# Substitutions in an antibody Fv designed against E7454_04635

The target is E7454_04635, a putative regulatory protein from Eubacteriales. Its site consists of loops and neighbouring stretches of strand and helix.

Target sequence: MKLMNIGFGSMIAASRLLAIVTPDSAPIKRLVQEARDRGMLIDASYGHKTKTVLLMDTDHIILSAVAPETLSARWTEGQEGEE

Starting Fv: VH: QVQLQQSGPELVRPGASVKISCKASGYTFTEGEMNWVKQRPGQGLEWIGWIEPEDSDTKYNEKFKGKATLTVDKSSSTAFMQLSSLTSEDSAVYFCATFDDEPIEYWGQGTTVTVSS VL: DIVMTQAAFSNPVTLGTSASISCRSSKSLTNSNGNTMLYWYLQRPGQSPQLLIYRASNRQSGVPDRFSGSGSGTDFALRISRVEAEDVGVYYCGQFLDYPMTFGTGTKLELK

Backbone model:
Amino acid sequence: MKLMNIGFGSMIAASRLLAIVTPDSAPIKRLVQEARDRGMLIDASYGHKTKTVLLMDTDHIILSAVAPETLSARWTEGQEGEE
Amino acid sequence: QVQLQQSGPELVRPGASVKISCKASGYTFTEGEMNWVKQRPGQGLEWIGWIEPEDSDTKYNEKFKGKATLTVDKSSSTAFMQLSSLTSEDSAVYFCATFDDEPIEYWGQGTTVTVSS
Amino acid sequence: DIVMTQAAFSNPVTLGTSASISCRSSKSLTNSNGNTMLYWYLQRPGQSPQLLIYRASNRQSGVPDRFSGSGSGTDFALRISRVEAEDVGVYYCGQFLDYPMTFGTGTKLELK
């Protein structure tokens, strides 16, 4: 199991990540609010601009200030292993 | 390698404005906030604000609102800070610094601004 | 604003001995995820600041293991074992929990 840095000291298990999306659309904004209302939202952007919304296989939604392209690269590296 | 190359020293008169630049390389410019920090002898480091290059969103330290204006040119991967209505209190070294996994990780070399009375 | 307090000078140290630099914040720096948003920078003469320690206790890549950070809440320390001549400079603590981001005024490390 590889850990994936999502900024500000937060790490996730790369194998538990389902999708990387951006927070710009109304449907994603509603998804985030619904997760917040259910207590399933983890804010790992800590007041910085949220750039990425992470959908977890546990139904948690995680907010990150790290760019989606950067997180996508980290996810790909985690799936390929070290080396 | 992340590199932040700032423009050279400025000697300016009171009441004038100055615009300093910070050219970024070695990473994707639009993926990180560009911070600006002021340093005067004996005063330490003061955070001025940041700009997000993708959409030019900004956040300012209230102390510097009206003094500093942050802009970017995405096509040249360059951030700018304009200082207006200069006084001797604005004489300082100004740094740009970028975000990656931590809010302020990599620094430019600094630009000295001297306001001559 | 969160106030970061440092003494202006450390006690002068002899090469090869240890030094400790203190930093205090006016408010706890622990975020809701349990991370302490306290950062240490070294500025050597004529140079820009260099990140040494992120989130209170983690060494930045390339920083020698003789640097260590400790503390939580409001009281923090940077320890330098086996001080070398290249460690001379001004050490700043900074908090990045709340805006505006703020720094201490710096502690100058001097050799005897």
């Amino acid at each position: 199991m590889k850990l994936m840095n999502i900024g500000f000291g937060s790490m996730i298990a790369a194998s538990r990540l389902l999708a990387i999306v951006t927070p710009d659309s109304a449907p994603i904004k509603r998804l985030v609010q619904e997760a917040r209302d259910r207590g399933m939202l983890i804010d790992a952007s800590y007041g910085h601009k949220t750039k990425t919304v992470l959908l977890m296989d546990t139904d948690h939604i995680i907010l990150s200030a790290v760019a989606p392209e950067t997180l996508s690269a980290r996810w790909t590296e985690g799936q390929e292993g070290e080396e | 390698q992340v590199q932040l190359q700032q423009s050279g020293p400025e000697l300016v008169r009171p009441g004038a404005s100055v615009k300093i630049s910070c050219k970024a390389s070695g990473y994707t410019f639009t993926e990180g906030e560009m911070n600006w920090v002021k340093q005067r002898p004996g005063q330490g480091l003061e955070w001025i604000g940041w700009i997000e290059p993708e959409d030019s969103d900004t956040k300012y330290n209230e102390k510097f609102k009206g003094k500093a204006t942050l802009t970017v040119d995405k096509s040249s991967s360059t951030a700018f800070m304009q200082l207006s209505s200069l006084t001797s209190e604005d004489s300082a070294v100004y740094f740009c610094a970028t975000f990656d996994d931590e809010p302020i990780e990599y620094w430019g070399q600094g630009t000295t601004v001297t306001v001559s009375s | 604003d969160i106030v970061m307090t440092q003494a202006a000078f450390s006690n002068p140290v002899t090469l090869g001995t240890s030094a400790s630099i203190s930093c205090r914040s006016s408010k706890s720096l622990t975020n809701s995820n349990g991370n302490t948003m306290l950062y240490w920078y070294l500025q050597r003469p004529g140079q820009s600041p260099q990140l040494l320690i992120y989130r209170a206790s983690n060494r930045q890549s390339g920083v020698p293991d003789r640097f260590s950070g400790s503390g939580s809440g409001t009281d923090f320390a940077l320890r330098i074992s086996r001080v070398e001549a290249e460690d001379v400079g001004v050490y700043y603590c900074g908090q990045f929990l709340d805006y505006p981001m703020t720094f201490g005024t710096g502690t100058k490390l001097e050799l005897k």

Binder residues are marked HC (heavy chain) or LC (light chain) and numbered sequentially along each chain; unmarked residues belong to the target. All structures are predicted, and every outcome is inferred from them without measurement. Each variant is built on and compared with the working design, the best so far. Initially this is the starting Fv, which has no reliable placement on the target.

## 1. HC E33G, P103D; LC N31I, N33S

Combining HC E33G and P103D with LC N31I and N33S is predicted to impair binding. Adding glycine and removing proline could loosen the heavy-chain loops, but neither design docks reliably enough for contacts to explain the result.

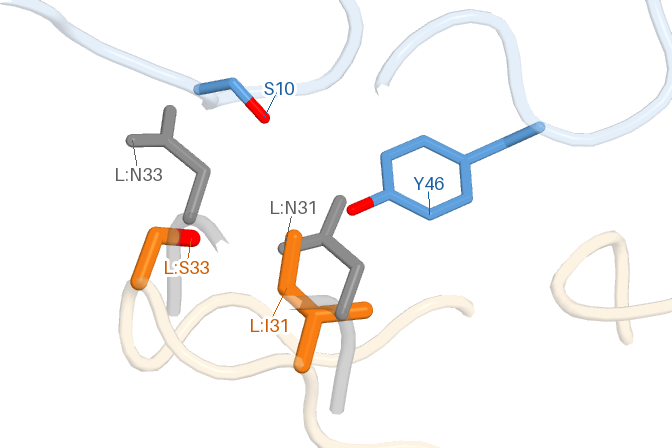
LC N33S and N31I near target Ser10 and Tyr46, with the old binder overlaid on the new pose, old side chains gray, new ones orange and target residues blue. These views use one predicted model apiece and draw its polar contacts as dashes; the description keeps to bonds found in a majority of the models.

## 2. HC E33Q, E102M; LC Y99M

With HC E33Q, HC E102M and LC Y99M, predicted affinity decreases. Two negative charges and an aromatic ring are removed, and the placement remains uncertain.

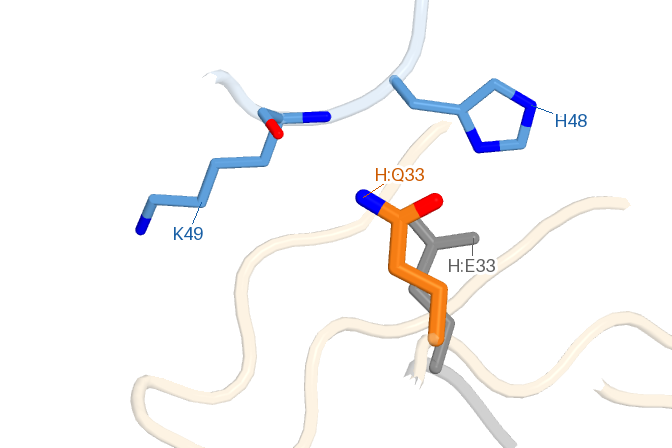
HC E33Q with target His48 and Lys49.

## 3. HC E52S, E102W; LC R55Q, Y99F

The variant carrying HC E52S and E102W plus LC R55Q and Y99F is predicted to bind worse. Three charged side chains become neutral, one of them a bulky tryptophan, without a defined interface emerging.

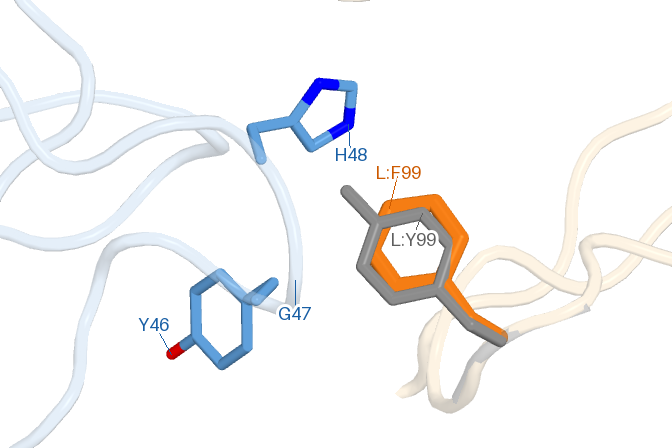
LC Y99F near target Tyr46, Gly47 and His48, with the old binder overlaid.

## 4. HC E31F, G32S, D101G; LC S32V

HC E31F, G32S and D101G, together with LC S32V, are predicted to diminish binding. The loops lose two acids and gain hydrophobic surface, but no dependable contacts point to a cause.

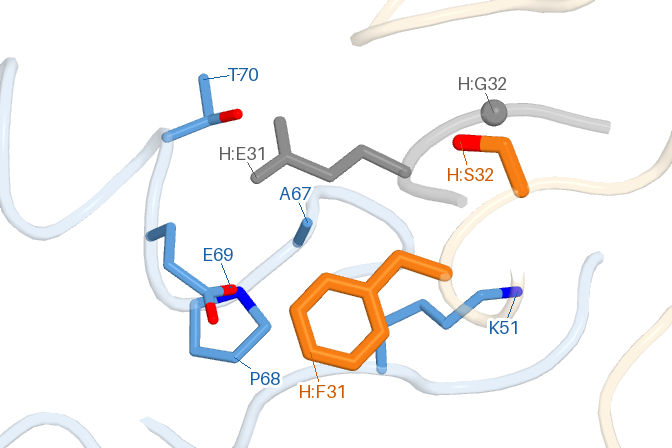
HC E31F and G32S with target Lys51 and Ala67 to Thr70.

## 5. HC E31Y; LC N33F

Pairing HC E31Y with LC N33F is predicted to be harmful. In this background, adding an aromatic ring to both CDR-H1 and CDR-L1 does not settle the binder's position.

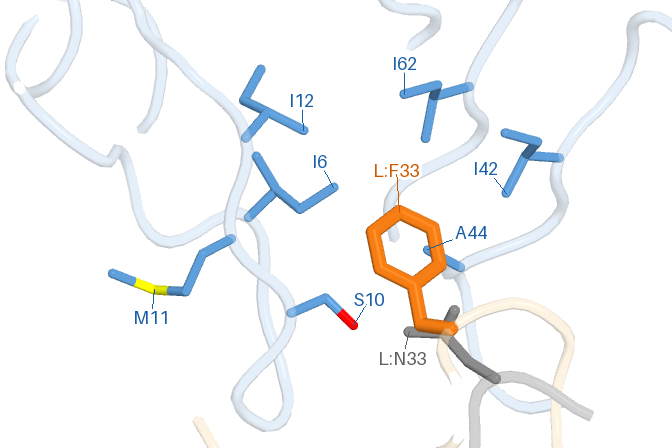
LC N33F with target Ser10, Ile12, Ile42, Ala44 and Ile62.

## 6. HC E31L, G32D; LC N35W, Y99K

Predicted affinity decreases with HC E31L, HC G32D, LC N35W and LC Y99K. Charge and bulk shift across three loops, but the docking is too uncertain to interpret.

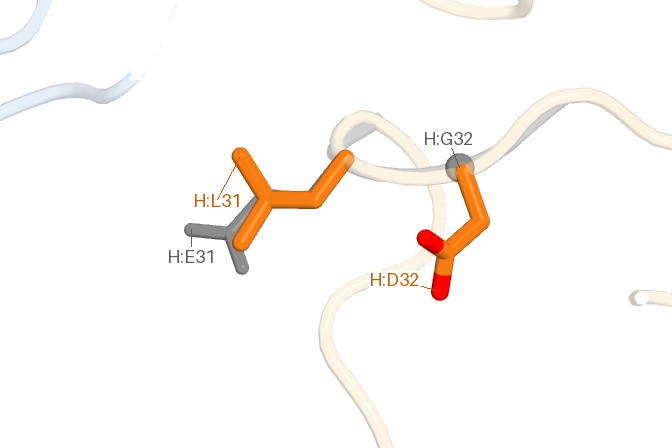
HC E31L and G32D, with the old binder overlaid and no target residue near enough to draw.

## 7. HC E33Q, E102M

HC E33Q and E102M are predicted to impair binding. This pair from variant 2 is therefore unfavorable even with LC Tyr99 intact, and again gives no trustworthy contacts.

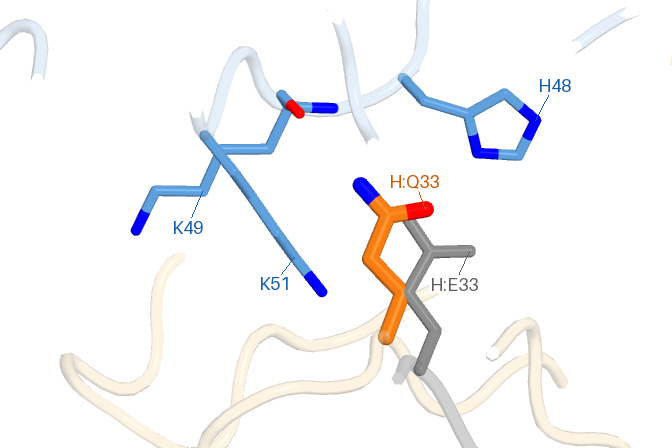
HC E33Q with target His48, Lys49 and Lys51.

## 8. HC E52Q, F99K, D101Y, P103S

With HC E52Q, F99K, D101Y and P103S, the Fv is predicted to bind worse. The heavy chain becomes more positive, which may suit a lysine-bearing site poorly, although the pose is unresolved. The starting Fv remains the working design.

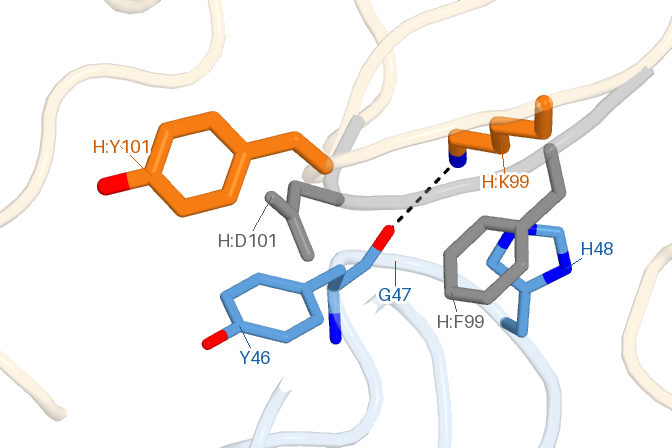
HC D101Y and F99K near target Tyr46, Gly47 and His48, with the old binder overlaid.

## 9. HC E33Q; LC N31D, N33F, Y99D

HC E33Q with LC N31D, N33F and Y99D is predicted to improve binding, and this variant becomes the working design. A defined interface now appears. HC Gln33 lies against target His48 and Lys49 and hydrogen-bonds to the Lys49 backbone; its amide, unlike a carboxylate, can donate as well as accept such bonds. LC Asp31 rests against Tyr46 and hydrogen-bonds to it. LC Phe33 covers a mostly hydrophobic patch of Ser10, Ile12, Ile42, Ala44 and Ile62, while LC Asp99 makes no lasting contact.

No single substitution can take the credit. HC E33Q and LC N33F both occur in earlier losing variants, so their value may depend on their companions.

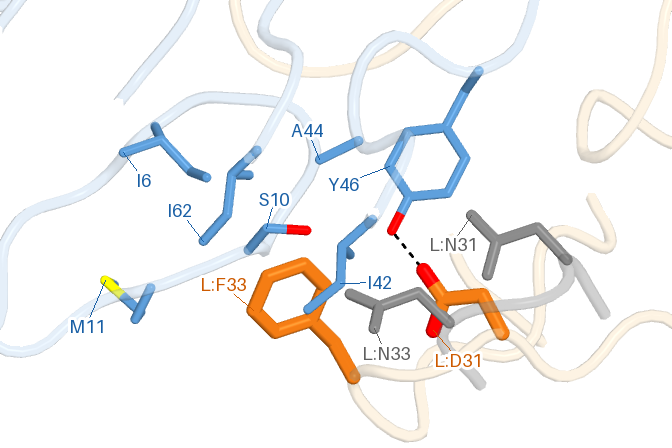
LC N33F and N31D with target Ser10, Ile42, Ala44, Tyr46 and Ile62.

## 10. HC E52Y, F99V

HC E52Y with F99V is predicted to be harmless but offers no clear gain, so neither is kept. HC Tyr52 still meets Lys49 and Lys51 but lacks the glutamate's salt bridge to Lys51. HC Val99, though smaller, retains the phenylalanine's contacts with Phe8 and His48. Elsewhere, HC Gln33 loses its packing against Lys49, while HC Lys59 gains a hydrogen bond to the Gly47 backbone, possibly offsetting the losses.

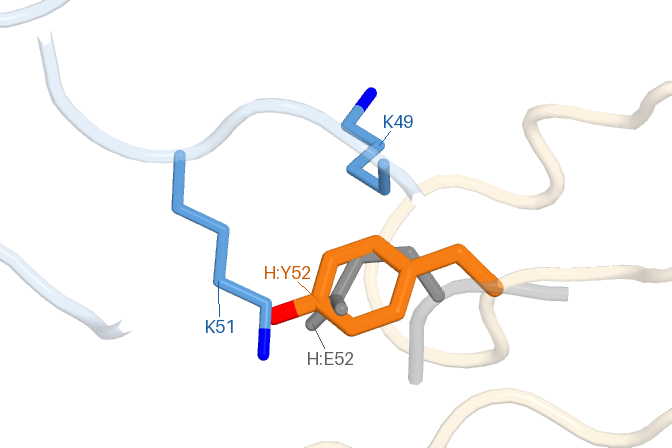
HC E52Y with target Lys49 and Lys51.

## 11. HC E31Y, D100E; LC D99M

HC E31Y, HC D100E and LC D99M are predicted to boost binding greatly, and all three are carried forward. Where HC Glu31 only grazes Lys51 and Thr70, tyrosine lies against Ala67 and Glu69, plausibly adding buried surface while removing an acid near a target acid. LC Met99 replaces an unengaged aspartate with a flexible, nonpolar chain that reaches Gly47 and His48. HC Glu100 just brushes Val66, where aspartate has no persistent partner.

HC Asp101 also gains a salt bridge to Arg74, and LC Asn35 meets Gly9. LC Phe33 loses contact with Ser10, Ile12 and Ala44, suggesting that full coverage of that patch is dispensable.

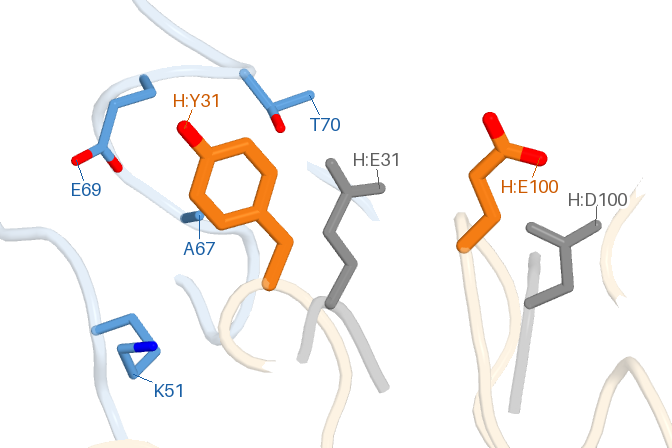
HC E31Y and D100E with target Lys51, Ala67, Glu69 and Thr70.

## 12. HC Y31G, Q33N

With HC Y31G and Q33N, predicted affinity decreases sharply. HC Gly31 gives up the ring's contacts with Ala67 and Glu69 and only skims Lys51. HC Asn33, one methylene shorter than glutamine, scarcely reaches His48 and Lys49 and loses the backbone hydrogen bond. The bond from HC Asn35 to His48 and the LC Asn35 contact with Gly9 also disappear, although HC Pro103 now meets His48. Lost reach at one or both positions is the likely cause.

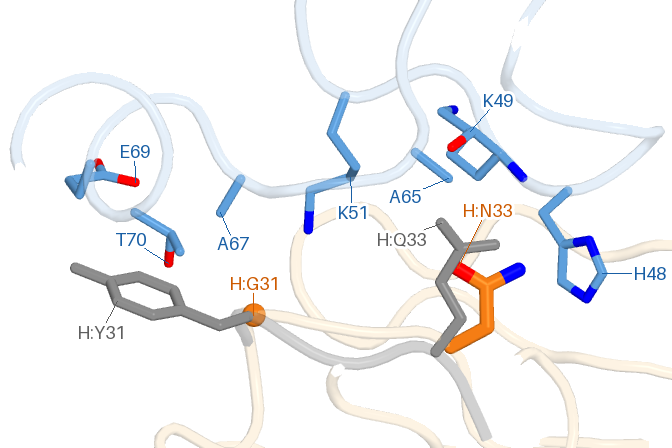
HC Q33N and Y31G with target His48, Lys49, Lys51, Ala67 and Glu69.

## 13. HC Y31F, Q33M, P103S; LC F96Y

The combination of HC Y31F, Q33M and P103S with LC F96Y is predicted to bind far worse. The binder no longer has a reliable position, so new contacts cannot be assigned. Methionine cannot reproduce the amide bond from HC Gln33 to the Lys49 backbone, and serine lacks the ring that HC Pro103 sets against Phe8. Either might matter, as might the hydroxyl removed from HC Tyr31 or added to LC Phe96 beside Tyr46.

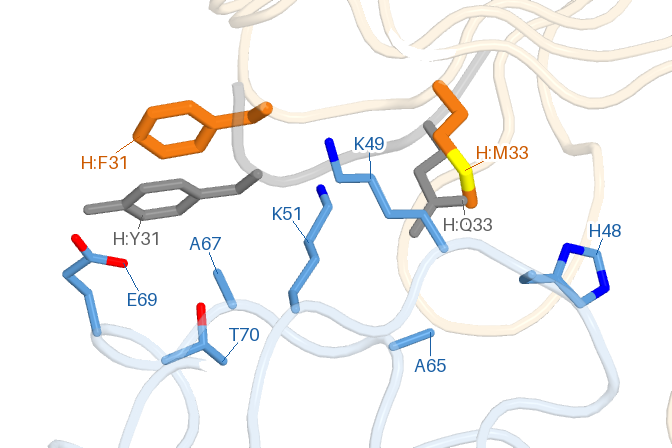
HC Q33M and Y31F with target His48, Lys49, Ala65, Ala67 and Glu69.

## 14. HC Y31E, E52P; LC R55K

HC Y31E, HC E52P and LC R55K are predicted to diminish binding severely. HC Glu31 trades the contacts with Ala67 and Glu69 for a hydrogen bond from its backbone to Lys51. HC Pro52 still meets Lys49 but loses Lys51, including the salt bridge. LC Lys55 bonds to the Phe8 backbone, whereas arginine rests on Gly9.

Although LC Phe33 regains Ser10, LC Asn35 leaves Gly9, and HC Asp101 loses both its backbone bond with Phe8 and its salt bridge to Arg74. Such scattered losses suggest that the whole binder shifts.

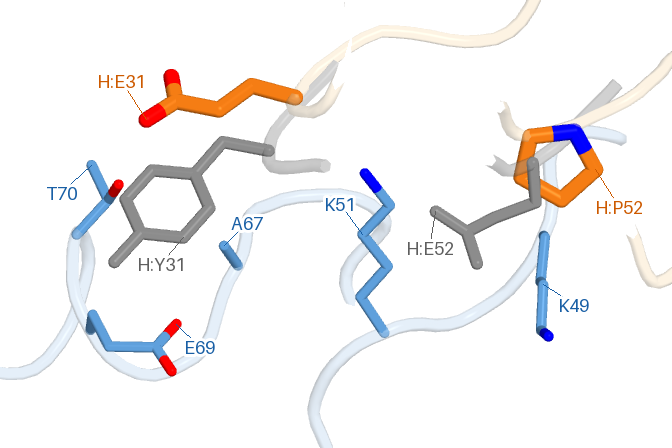
HC Y31E and E52P with target Lys49, Lys51, Ala67 and Glu69.

## 15. LC F33L, F96M

LC F33L with F96M is predicted to be helpful, and both enter the working design. LC Leu33 keeps the contact with Ile42, and LC Met96, like the phenylalanine before it, only brushes Tyr46. Aliphatic side chains may fit more easily than rings here, but the unchanged contacts do not explain the gain.

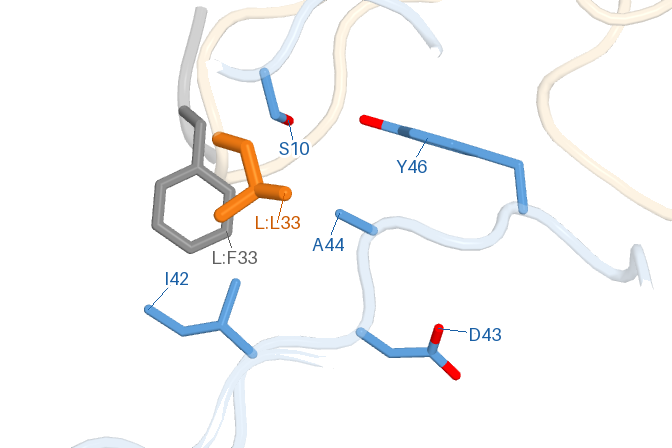
LC F33L with target Ser10, Ile42, Ala44 and Tyr46.

## 16. HC E102M; LC L33F

HC E102M with LC L33F is predicted to impair binding, so the working design stands. HC Met102 settles against Phe8, where glutamate only grazes Phe8 and Gly9, and LC Phe33 meets Ile42 as leucine does. LC Arg55 gains a hydrogen bond to the Gly9 backbone. However, HC Asn35 loses its bond to His48, and LC Asp31 and LC Asn35 no longer lie against Tyr46 and Gly9, respectively. These losses may outweigh the new contacts.

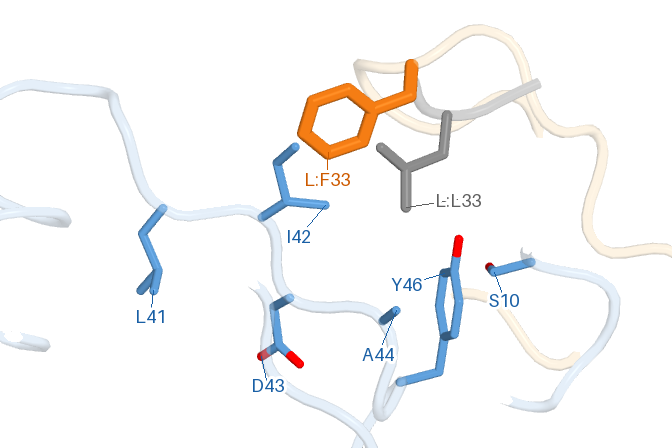
LC L33F with target Ser10, Leu41, Ile42, Ala44 and Tyr46.

## The final design and what the target favors

Variant 15 is the best overall and is predicted to bind far better than the start, with a confidently modelled interface. It carries HC E31Y, E33Q and D100E and LC N31D, N33L, F96M and Y99M.

Final Fv: VH: QVQLQQSGPELVRPGASVKISCKASGYTFTYGQMNWVKQRPGQGLEWIGWIEPEDSDTKYNEKFKGKATLTVDKSSSTAFMQLSSLTSEDSAVYFCATFEDEPIEYWGQGTTVTVSS VL: DIVMTQAAFSNPVTLGTSASISCRSSKSLTDSLGNTMLYWYLQRPGQSPQLLIYRASNRQSGVPDRFSGSGSGTDFALRISRVEAEDVGVYYCGQMLDMPMTFGTGTKLELK

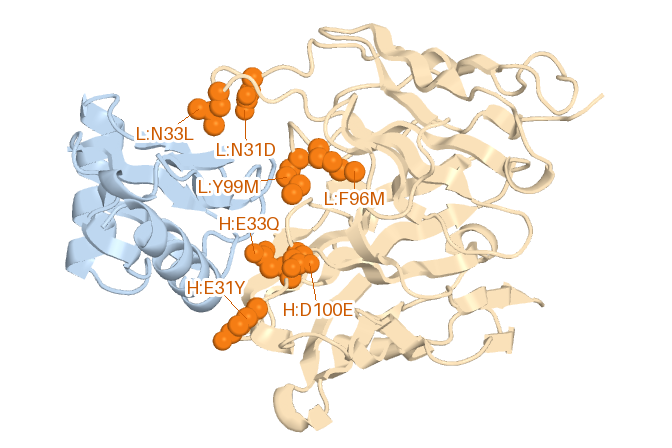
The final complex, with the target pale blue, the binder pale orange and side chains that differ from the start as orange spheres.

The predictions favor a binder that surrounds the target loop from Tyr46 to Lys49. HC Gln33 bonds to the backbones of Lys49 and Ala65, HC Asn35 to His48, and HC Trp50 to the Gly47 backbone. LC Asp31 and LC Asn35 give Tyr46 polar partners, while LC Met37, LC Leu97, LC Met99 and LC Met101 line the loop with nonpolar surface.

Around this core, they favor acids facing the target's basic residues: HC Asp55 and HC Asp57 at Lys49, HC Glu52 and HC Glu54 at Lys51, and HC Asp101 at Arg74. They also favor HC Tyr31 over Ala67 and Glu69, LC Leu33 at Ile42, and nonpolar residues at HC 99 and 103 against Phe8. Tyrosine at HC 52 and valine at HC 99 are tolerated together.

The predictions disfavor shortening HC 31 and 33, removing the HC 33 amide, placing proline at HC 52, and making HC 102 hydrophobic. Every variant combines substitutions, so these preferences for individual positions remain inferences.